The target is the immunity protein Imm1 from Pseudonocardiaceae: MVELTAWYDQGQDDGEIVSTPDDLDRVLDVLAGREGRLLLDLHLAGDPGGPSLEVGVNSAGQLGSLNYTKGWEENWLSTSSPESPQPHEEHILYYYMMSDTEYPADCEIPLDVVRRAAHEFMRTGGERPTEPRWRALPDWMT

The starting design was a minibinder of 76 residues: MKLTKEEILEIMDELYNKSMKDLREKKTEGELKEARKELKKRYFEYQDDFGSYPLPKRLYIFLREELNAAIRKVEQ

The two are predicted to dock like this:
Amino acid sequence: MVELTAWYDQGQDDGEIVSTPDDLDRVLDVLAGREGRLLLDLHLAGDPGGPSLEVGVNSAGQLGSLNYTKGWEENWLSTSSPESPQPHEEHILYYYMMSDTEYPADCEIPLDVVRRAAHEFMRTGGERPTEPRWRALPDWMT
Amino acid sequence: MKLTKEEILEIMDELYNKSMKDLREKKTEGELKEARKELKKRYFEYQDDFGSYPLPKRLYIFLREELNAAIRKVEQ
Repeated sequence: MVELTAWYDQGQDDGEIVSTPDDLDRVLDVLAGREGRLLLDLHLAGDPGGPSLEVGVNSAGQLGSLNYTKGWEENWLSTSSPESPQPHEEHILYYYMMSDTEYPADCEIPLDVVRRAAHEFMRTGGERPTEPRWRALPDWMT
Repeated sequence: MKLTKEEILEIMDELYNKSMKDLREKKTEGELKEARKELKKRYFEYQDDFGSYPLPKRLYIFLREELNAAIRKVEQ
């Protein structure tokens, strides 16, 4: 179990410290109580250049998304499908600090899976969560 | 018009180099807080131009946390 920093509001001067699983749930609940599809960035406290997990919360749909990044070469996105996603025309928007981010629509998975994955990330000290299905980023995201 | 990947990488280099220079050279709380403010201003000027490419956001957070750590050291 490691401490995380959580970044999700433009007004933050510091990342919000997440020291316990309850702290993580509180931050996730903040996003879940807001309208829209919103992103939260989780980083390791004390190692901000290490792995990160960007967590999307779409509370109205009971869905969310995950983008795991480690180093320059590991970029993984959650997917509801083991097959390749459909081409470019099925994008959805998630919002981070008042700016939109396009994701393929099939990135969304059940919110409870997203929440458990965030807890796995914290518990393992930044390993890619194992419960979600993952795909490489599509070319238009790189 | 969106930036090319090469233009994005150039902006990332600028953000990185400026912040690392500030971390080496700025020693007071006020100077470091001003560096933090300038980093934020520069990043958000380009945020929409980065599109969905994830690395500029990672770099921004890394640099913010480095500057914040430096500020905390000076405050102690």

The site spanned the target's strands and neighboring loops, mixing acidic residues (Asp13, Asp14, Asp41, Glu54) with aromatic and nonpolar ones (Trp7, Pro48, Trp72, Tyr96, Met97). The binder laid its third helix along this surface, from Pro54 to Arg72. Its second helix met the target around Gln10, Met97 and Ser99, and the loop between those helices reached target Glu102, Met141 and Thr142.

None of these binders was made or tested, so every structure and binding effect here is a prediction. Each variant was built on the running best, which at first was the starting design.

The first variant combined Asp48Glu in the second helix with Arg64Trp and Asn68Asp in the third, and came out far behind in the prediction. Binder Asp48 had hydrogen-bonded to target Ser99, while Arg64 and Asn68 had both bonded to the backbone of target Asp13. The variant could not be placed reliably. Removing a positive charge and adding a negative one beside target Asp13 and Asp14 may have caused repulsion.

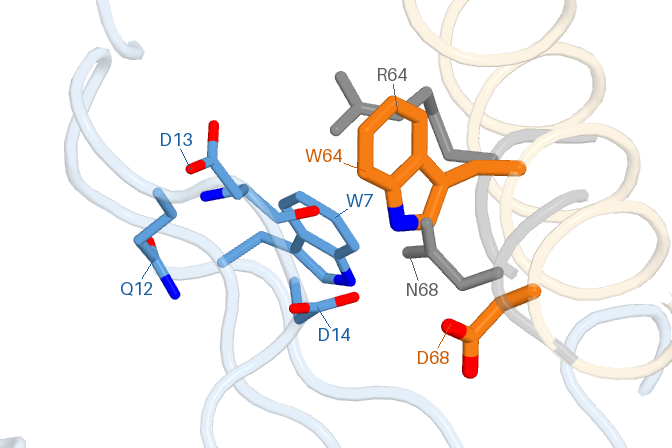
Arg64Trp and Asn68Asp near target Trp7, Asp13 and Asp14, with old side chains in gray, new ones in orange and target residues in blue. These views use one predicted model apiece and draw its polar contacts as dashes; a bond that most other predictions lack is treated as absent in the text.

Tyr53Asn in the loop, with Leu55Lys and Arg58Lys in the third helix, was predicted to strengthen binding. Binder Lys58 kept the arginine's contact with target Thr69, added packing on Trp72, and hydrogen-bonded to target Ser52 and the Gly50 backbone. Binder Lys55 traded packing against target Trp72 for a bond to its backbone, while Asn53 only grazed the target. Binder Lys57 also gained a salt bridge to target Asp41. The added polar contacts plausibly helped, and all three edits were carried forward.

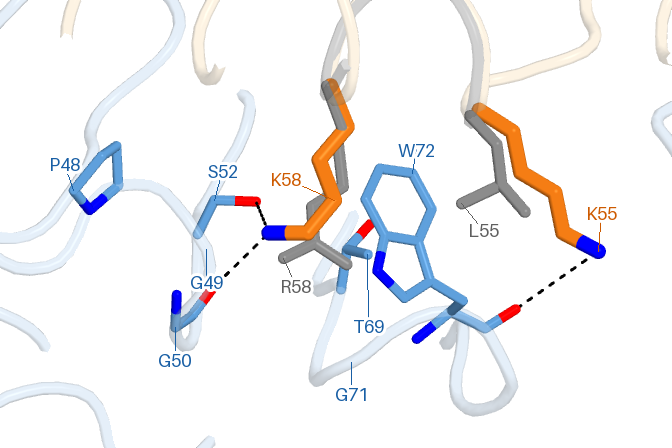
Arg58Lys and Leu55Lys beside target Gly50, Ser52, Thr69 and Trp72.

With Met12Tyr, Phe44Tyr and Lys58Phe, one in each helix, computed binding went down sharply. No dependable pose emerged. Binder Met12 had made no lasting contact, and Phe44 had rested against target Gln10 and Met97. One likely cost was at binder position 58, since a phenyl ring cannot donate lysine's hydrogen bonds.

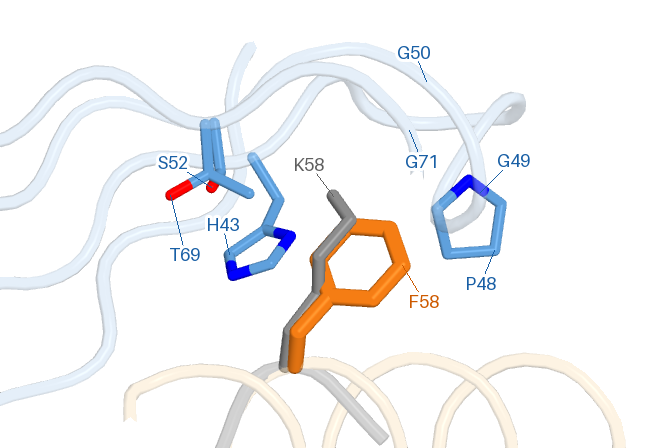
Lys58Phe among target His43, Gly50, Ser52 and Thr69.

Lys58His and Glu65Leu, both in the third helix, were predicted to destabilize the complex greatly. The histidine still bonded to target Ser52 but lost Gly50. The leucine kept the packing against target Trp7 and Pro48 but gave up glutamate's hydrogen bonds to Thr5 and Trp7, suggesting that covering this patch is no substitute for pairing its polar groups.

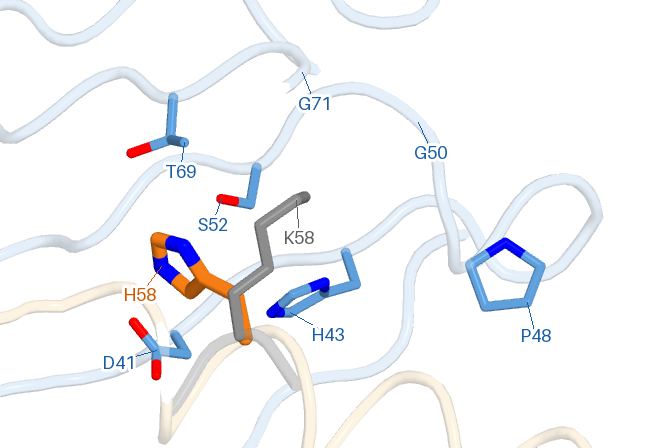
Lys58His with target His43, Gly50, Ser52 and Thr69.

Glu65Ile with Asn68Leu, a helical turn apart, fell far behind the running best in the prediction. Its position on the target was uncertain. Neither nonpolar side chain could reproduce the hydrogen bonds to target Thr5, Trp7, Asp13 and Asp14, which may have been holding this end of the helix in place.

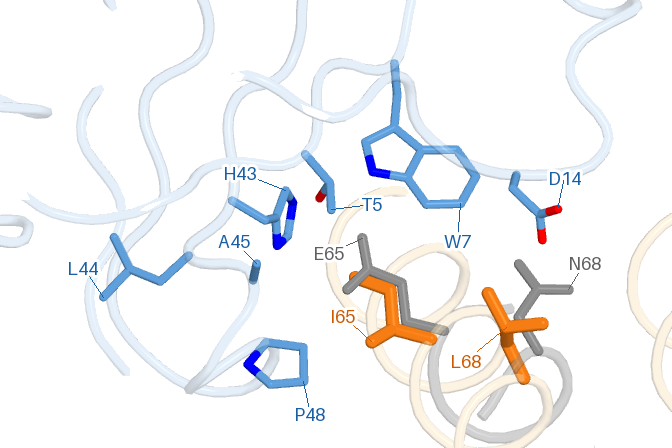
Glu65Ile and Asn68Leu near target Thr5, Trp7, Asp14 and Pro48.

Computed binding dropped steeply for Lys58Arg, Leu59Phe and Asn68Phe, all in the third helix. The variant had no trustworthy pose. Arginine had been accommodated at position 58 in the starting design, so suspicion falls more on the new rings. One replaced a leucine lying against target Trp72, and the other removed the amide that bonded to target Asp13 and Asp14.

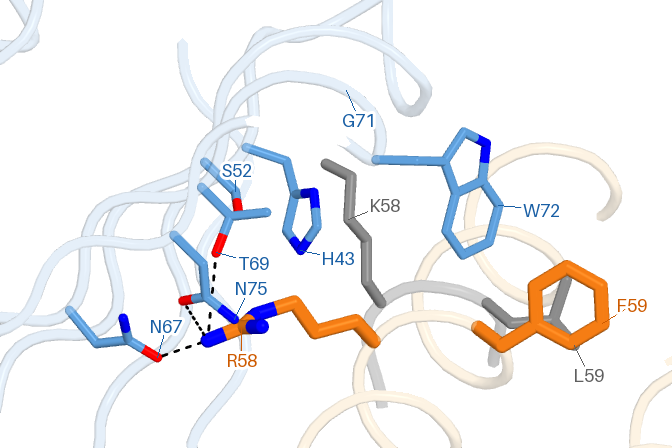
Lys58Arg and Leu59Phe beside target Ser52, Thr69 and Trp72.

Lys40Thr in the second helix, joined by Lys57Ile and Glu65Ser in the third, was predicted to weaken binding severely. Binder Lys40 had bonded to the backbone of target Gln10, and binder Lys57 had formed salt bridges with target Asp41 and Glu54. The new contacts could not be read reliably, but two positive charges were gone, and serine was probably too short to reach glutamate's partners.

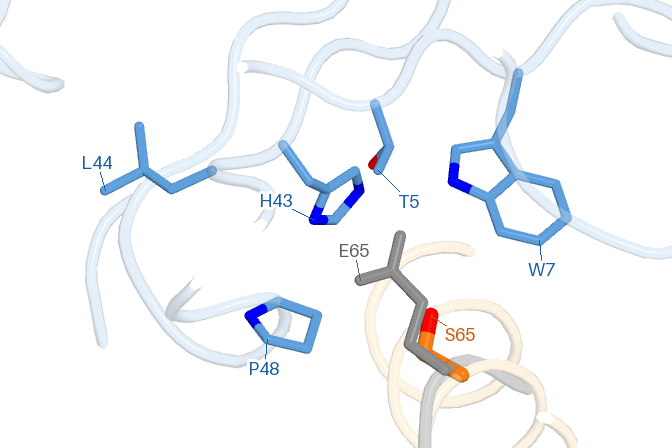
Glu65Ser with target Thr5, Trp7, His43 and Pro48.

A variant carrying Lys5Ser, Pro54Lys and Glu66Asp came out far behind in the prediction. Early in the third helix, the new lysine formed a salt bridge with target Glu54 and hydrogen bonds to target Asn67 and Tyr103. However, proline's packing on target Leu137 disappeared, as did contacts from binder positions 5 and 66, and binder Lys55 and Lys58 lost their bonds to the target backbone. The new polar contacts apparently did not repay the disruption.

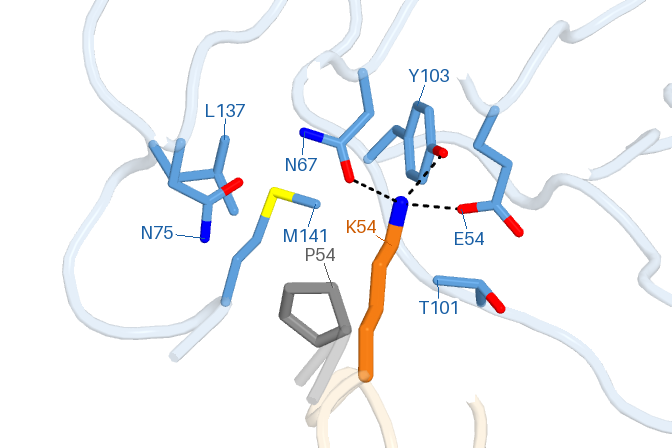
Pro54Lys among target Glu54, Asn67, Tyr103 and Leu137.

Pairing Lys57Ala with Glu65Gln sent computed binding far down. No convincing arrangement of the complex was found. Alanine removed the charge facing target Asp41 and Glu54. Glutamine kept glutamate's length but swapped an acceptor oxygen for a donor group, which may suit target Thr5 and Trp7 less well. Either edit could have been responsible.

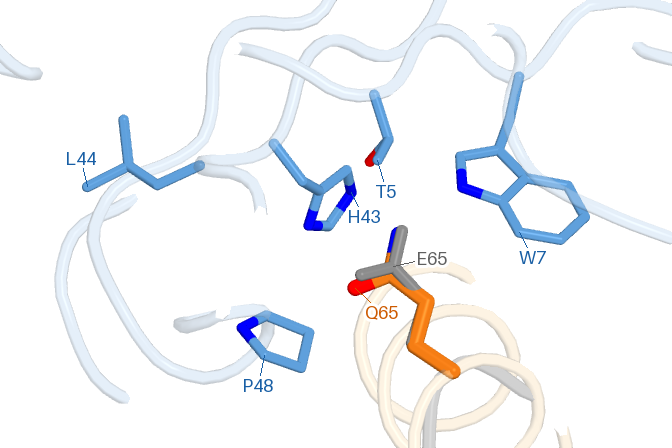
Glu65Gln, laid onto the earlier design's pose, near target Thr5, Trp7 and Pro48.

Lys26Ala in a loop, with Arg64Met and Leu67Phe in the third helix, was predicted to stabilize the complex. Binder Met64 preserved the packing on target Trp7 and Asp13 without arginine's bonds to the target backbone. From the binder's second helix, Arg36 and Lys40 gained salt bridges to target Asp13, and Lys40 bonded to the backbone of target Gln12. Removing the arginine may have freed that loop for these neighbors. Binder positions 26 and 67 made no steady contact before or after. All three edits joined the running best.

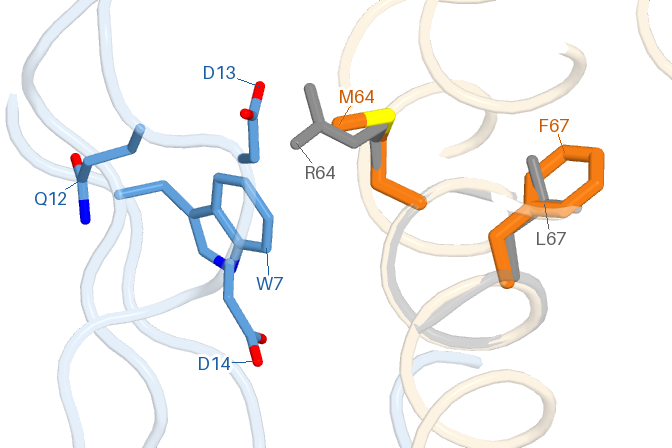
Arg64Met and Leu67Phe with target Trp7, Gln12, Asp13 and Asp14.

Lys40His together with Lys57Ile was predicted to weaken binding. The histidine held on to target Gln10 but lost Gln12 and Asp13. The isoleucine lay against target Tyr96 and Met97 and could not form salt bridges. Binder Lys58 took over target Asp41 and Glu54 while leaving Gly50 and Thr69, which suggests that this acidic pair draws in a positive charge even at the expense of other contacts.

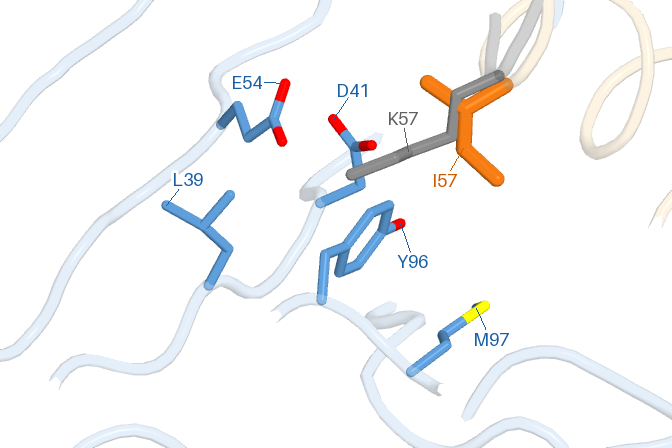
Lys57Ile among target Asp41, Glu54, Tyr96 and Met97.

Computed binding went down with Lys40Arg, Gln47Val and Lys58Leu. The arginine retained lysine's polar contacts, making the other edits likelier causes. In the second helix, valine lost glutamine's bond to the backbone of target Tyr96. Binder Leu58 touched only target Thr69, with no hydrogen bonds to target Gly50 or Ser52.

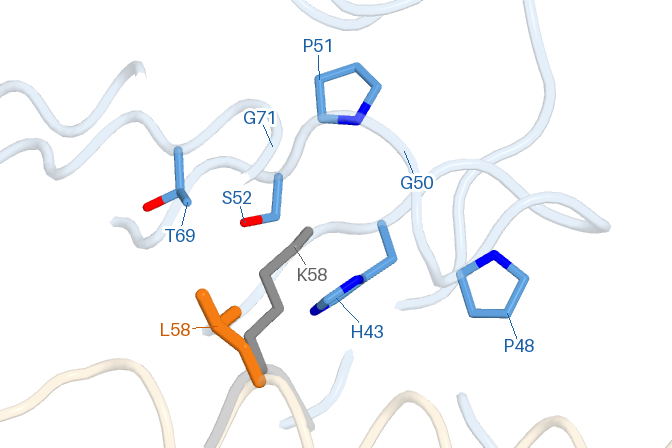
Lys58Leu beside target Gly50, Ser52 and Thr69.

Arg36Lys and Asp48Glu in the second helix, plus Ser52Thr in the following loop, were predicted to destabilize the complex severely. Binder Lys36 moved its salt bridge from target Asp13 to Asp14, and binder Glu48 lost the bond to target Ser99. The threonine gave up serine's bond to the target Glu102 backbone and its contact with Met141. Each edit kept its chemical class, so exact length and shape seem to matter here.

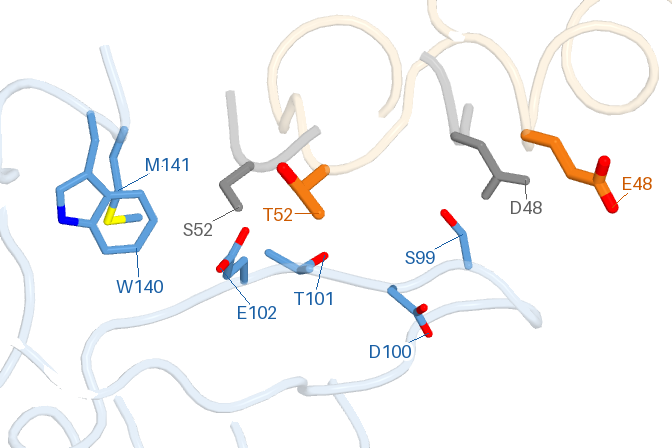
Ser52Thr and Asp48Glu near target Ser99, Asp100, Glu102 and Met141.

Leu3Phe near the binder's N-terminus and Tyr60Phe in the third helix came out ahead in the prediction. Phe3 had no lasting target contact, and Phe60 merely brushed target Met97. Elsewhere, binder Gln47 gained a bond to the target Met98 backbone and binder Lys58 reached target Gly71, while the lysines at 55, 57 and 58 each lost a polar contact. These changes do not clearly explain the gain. Both edits were kept.

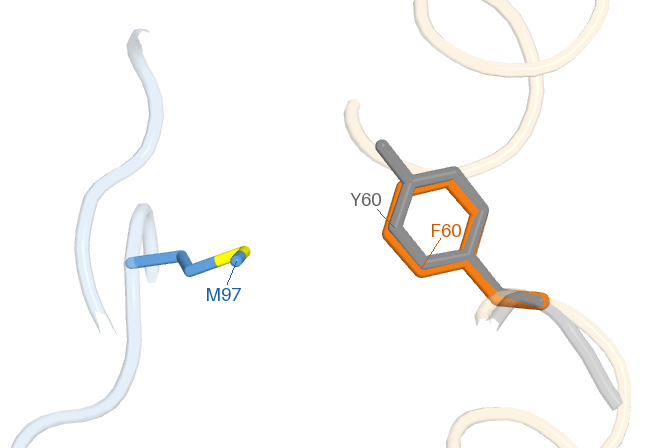
Tyr60Phe next to target Met97.

The prediction put Arg36Lys with Asn53Tyr behind the running best. The restored loop tyrosine leaned on target Thr142, as it had originally. Binder Lys36 bonded to the backbone of target Asp13 but lacked arginine's salt bridge, and binder Arg72 lost its bridge to target Asp14. A looser hold on that acidic loop is a plausible cause.

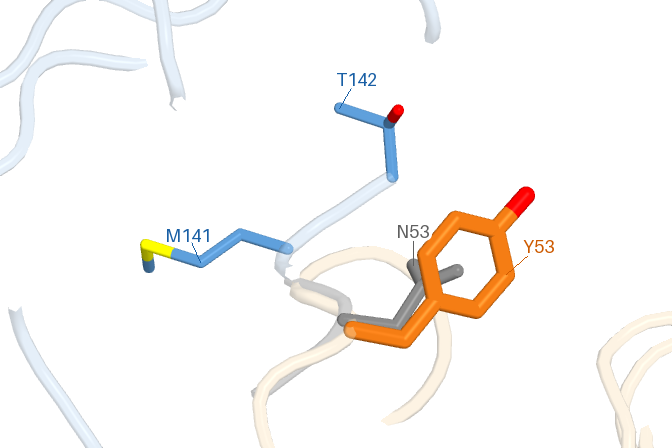
Asn53Tyr beside target Met141 and Thr142.

Arg36His, Phe44Tyr and Lys58Val lowered computed binding. The histidine lost the salt bridge to target Asp13. The tyrosine met only target Met97, where phenylalanine had also covered Gln10 and Met98, and the valine retained only target Thr69. All three positions gave something up, so the cost may have been shared.

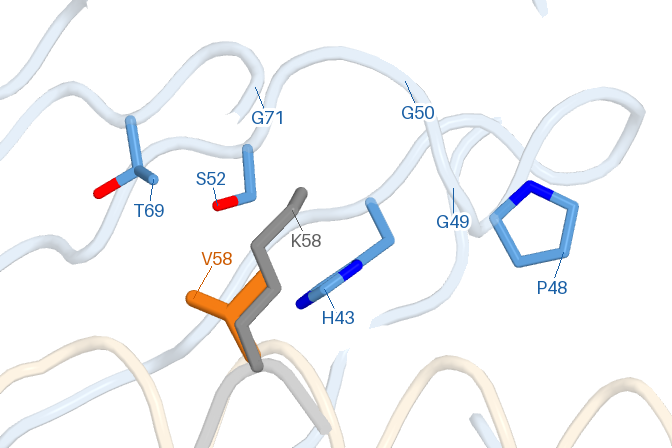
Lys58Val among target Gly50, Thr69 and Gly71.

For Phe44Met, Ser52Leu and Lys58Thr, the prediction was a large weakening of binding. The binder shifted on the target. Its Leu52 left target Glu102 and Met141 for Asn75, Tyr103 and Leu137, and binder Pro54 lost its own contact with Leu137. The methionine kept only target Met97, and the threonine hardly reached the surface. The bulkier loop residue may have forced the move, though it was not tried alone.

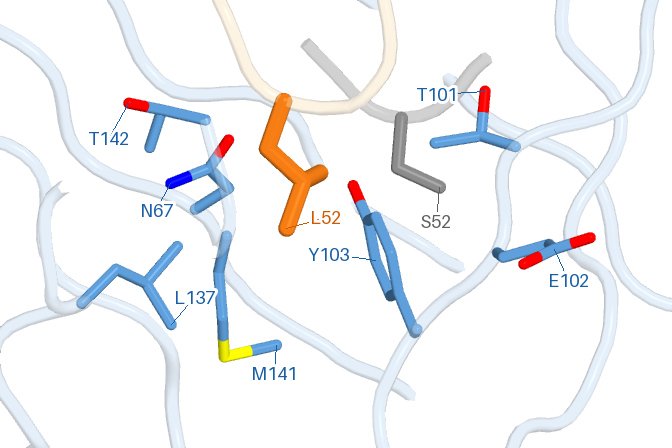
Ser52Leu with target Glu102, Tyr103, Leu137 and Met141.

Gln47His, Phe62Ala and Glu65Val came out far behind in the prediction. The histidine exchanged bonds to the backbone of target Tyr96 and Met98 for one to Ser99. In the third helix, alanine touched target Pro48 but no longer Gly49, and valine packed on target Trp7 and Pro48 without glutamate's hydrogen bonds, much as leucine had.

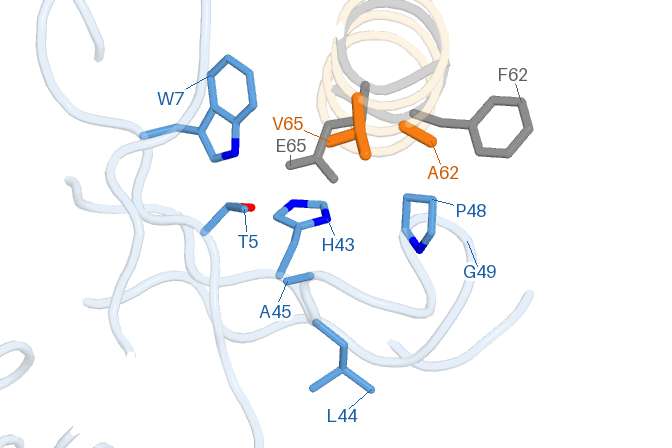
Glu65Val and Phe62Ala near target Thr5, Trp7, Pro48 and Gly49.

The best design overall carried Leu3Phe, Lys26Ala, Tyr53Asn, Leu55Lys, Arg58Lys, Tyr60Phe, Arg64Met and Leu67Phe, and finished far ahead of the start in the prediction: MKFTKEEILEIMDELYNKSMKDLREAKTEGELKEARKELKKRYFEYQDDFGSNPKPKKLFIFLMEEFNAAIRKVEQ

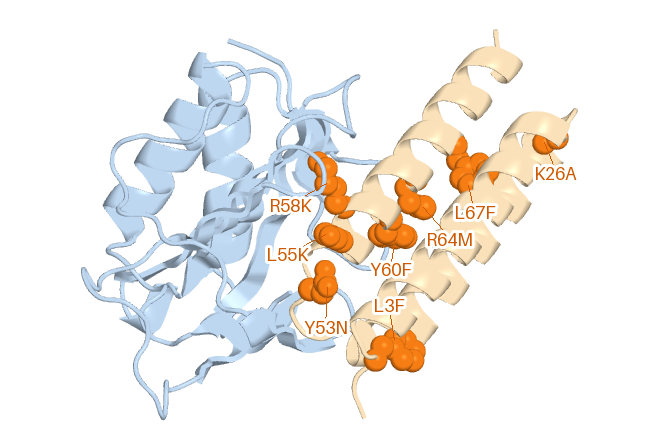
The final complex, with the target in pale blue, the binder in pale orange and side chains that differ from the start as orange spheres.

Against Imm1, the predictions favor a third helix with well-placed polar side chains, although edits always came in groups and each position's role is an inference. Binder Lys57 supplies a positive charge by target Asp41 and Glu54. Binder Lys58 offers a long, flexible donor to the backbone of target Gly50. Binder Glu65 accepts hydrogen bonds from target Thr5 and Trp7, and binder Asn68 presents a neutral amide to target Asp13 and Asp14. Every variant that replaced one of these four fell behind. Around them, the favored design uses nonpolar Pro54, Leu59, Ile61, Phe62 and Met64 to cover target Leu137, Trp72, His43, Pro48 and Trp7.

The predictions also favor positive charges facing target Asp13 and Asp14, provided by binder Arg36, Lys40 and Arg72. Along the target's stretch from Tyr96 to Glu102, they favor the binder's Phe44 ring and the hydrogen bonds of its Gln47, Asp48 and small Ser52. They argue against adding negative charge near the acidic loop, enlarging binder position 52, or trading the central hydrogen bonds and salt bridges for nonpolar contact alone.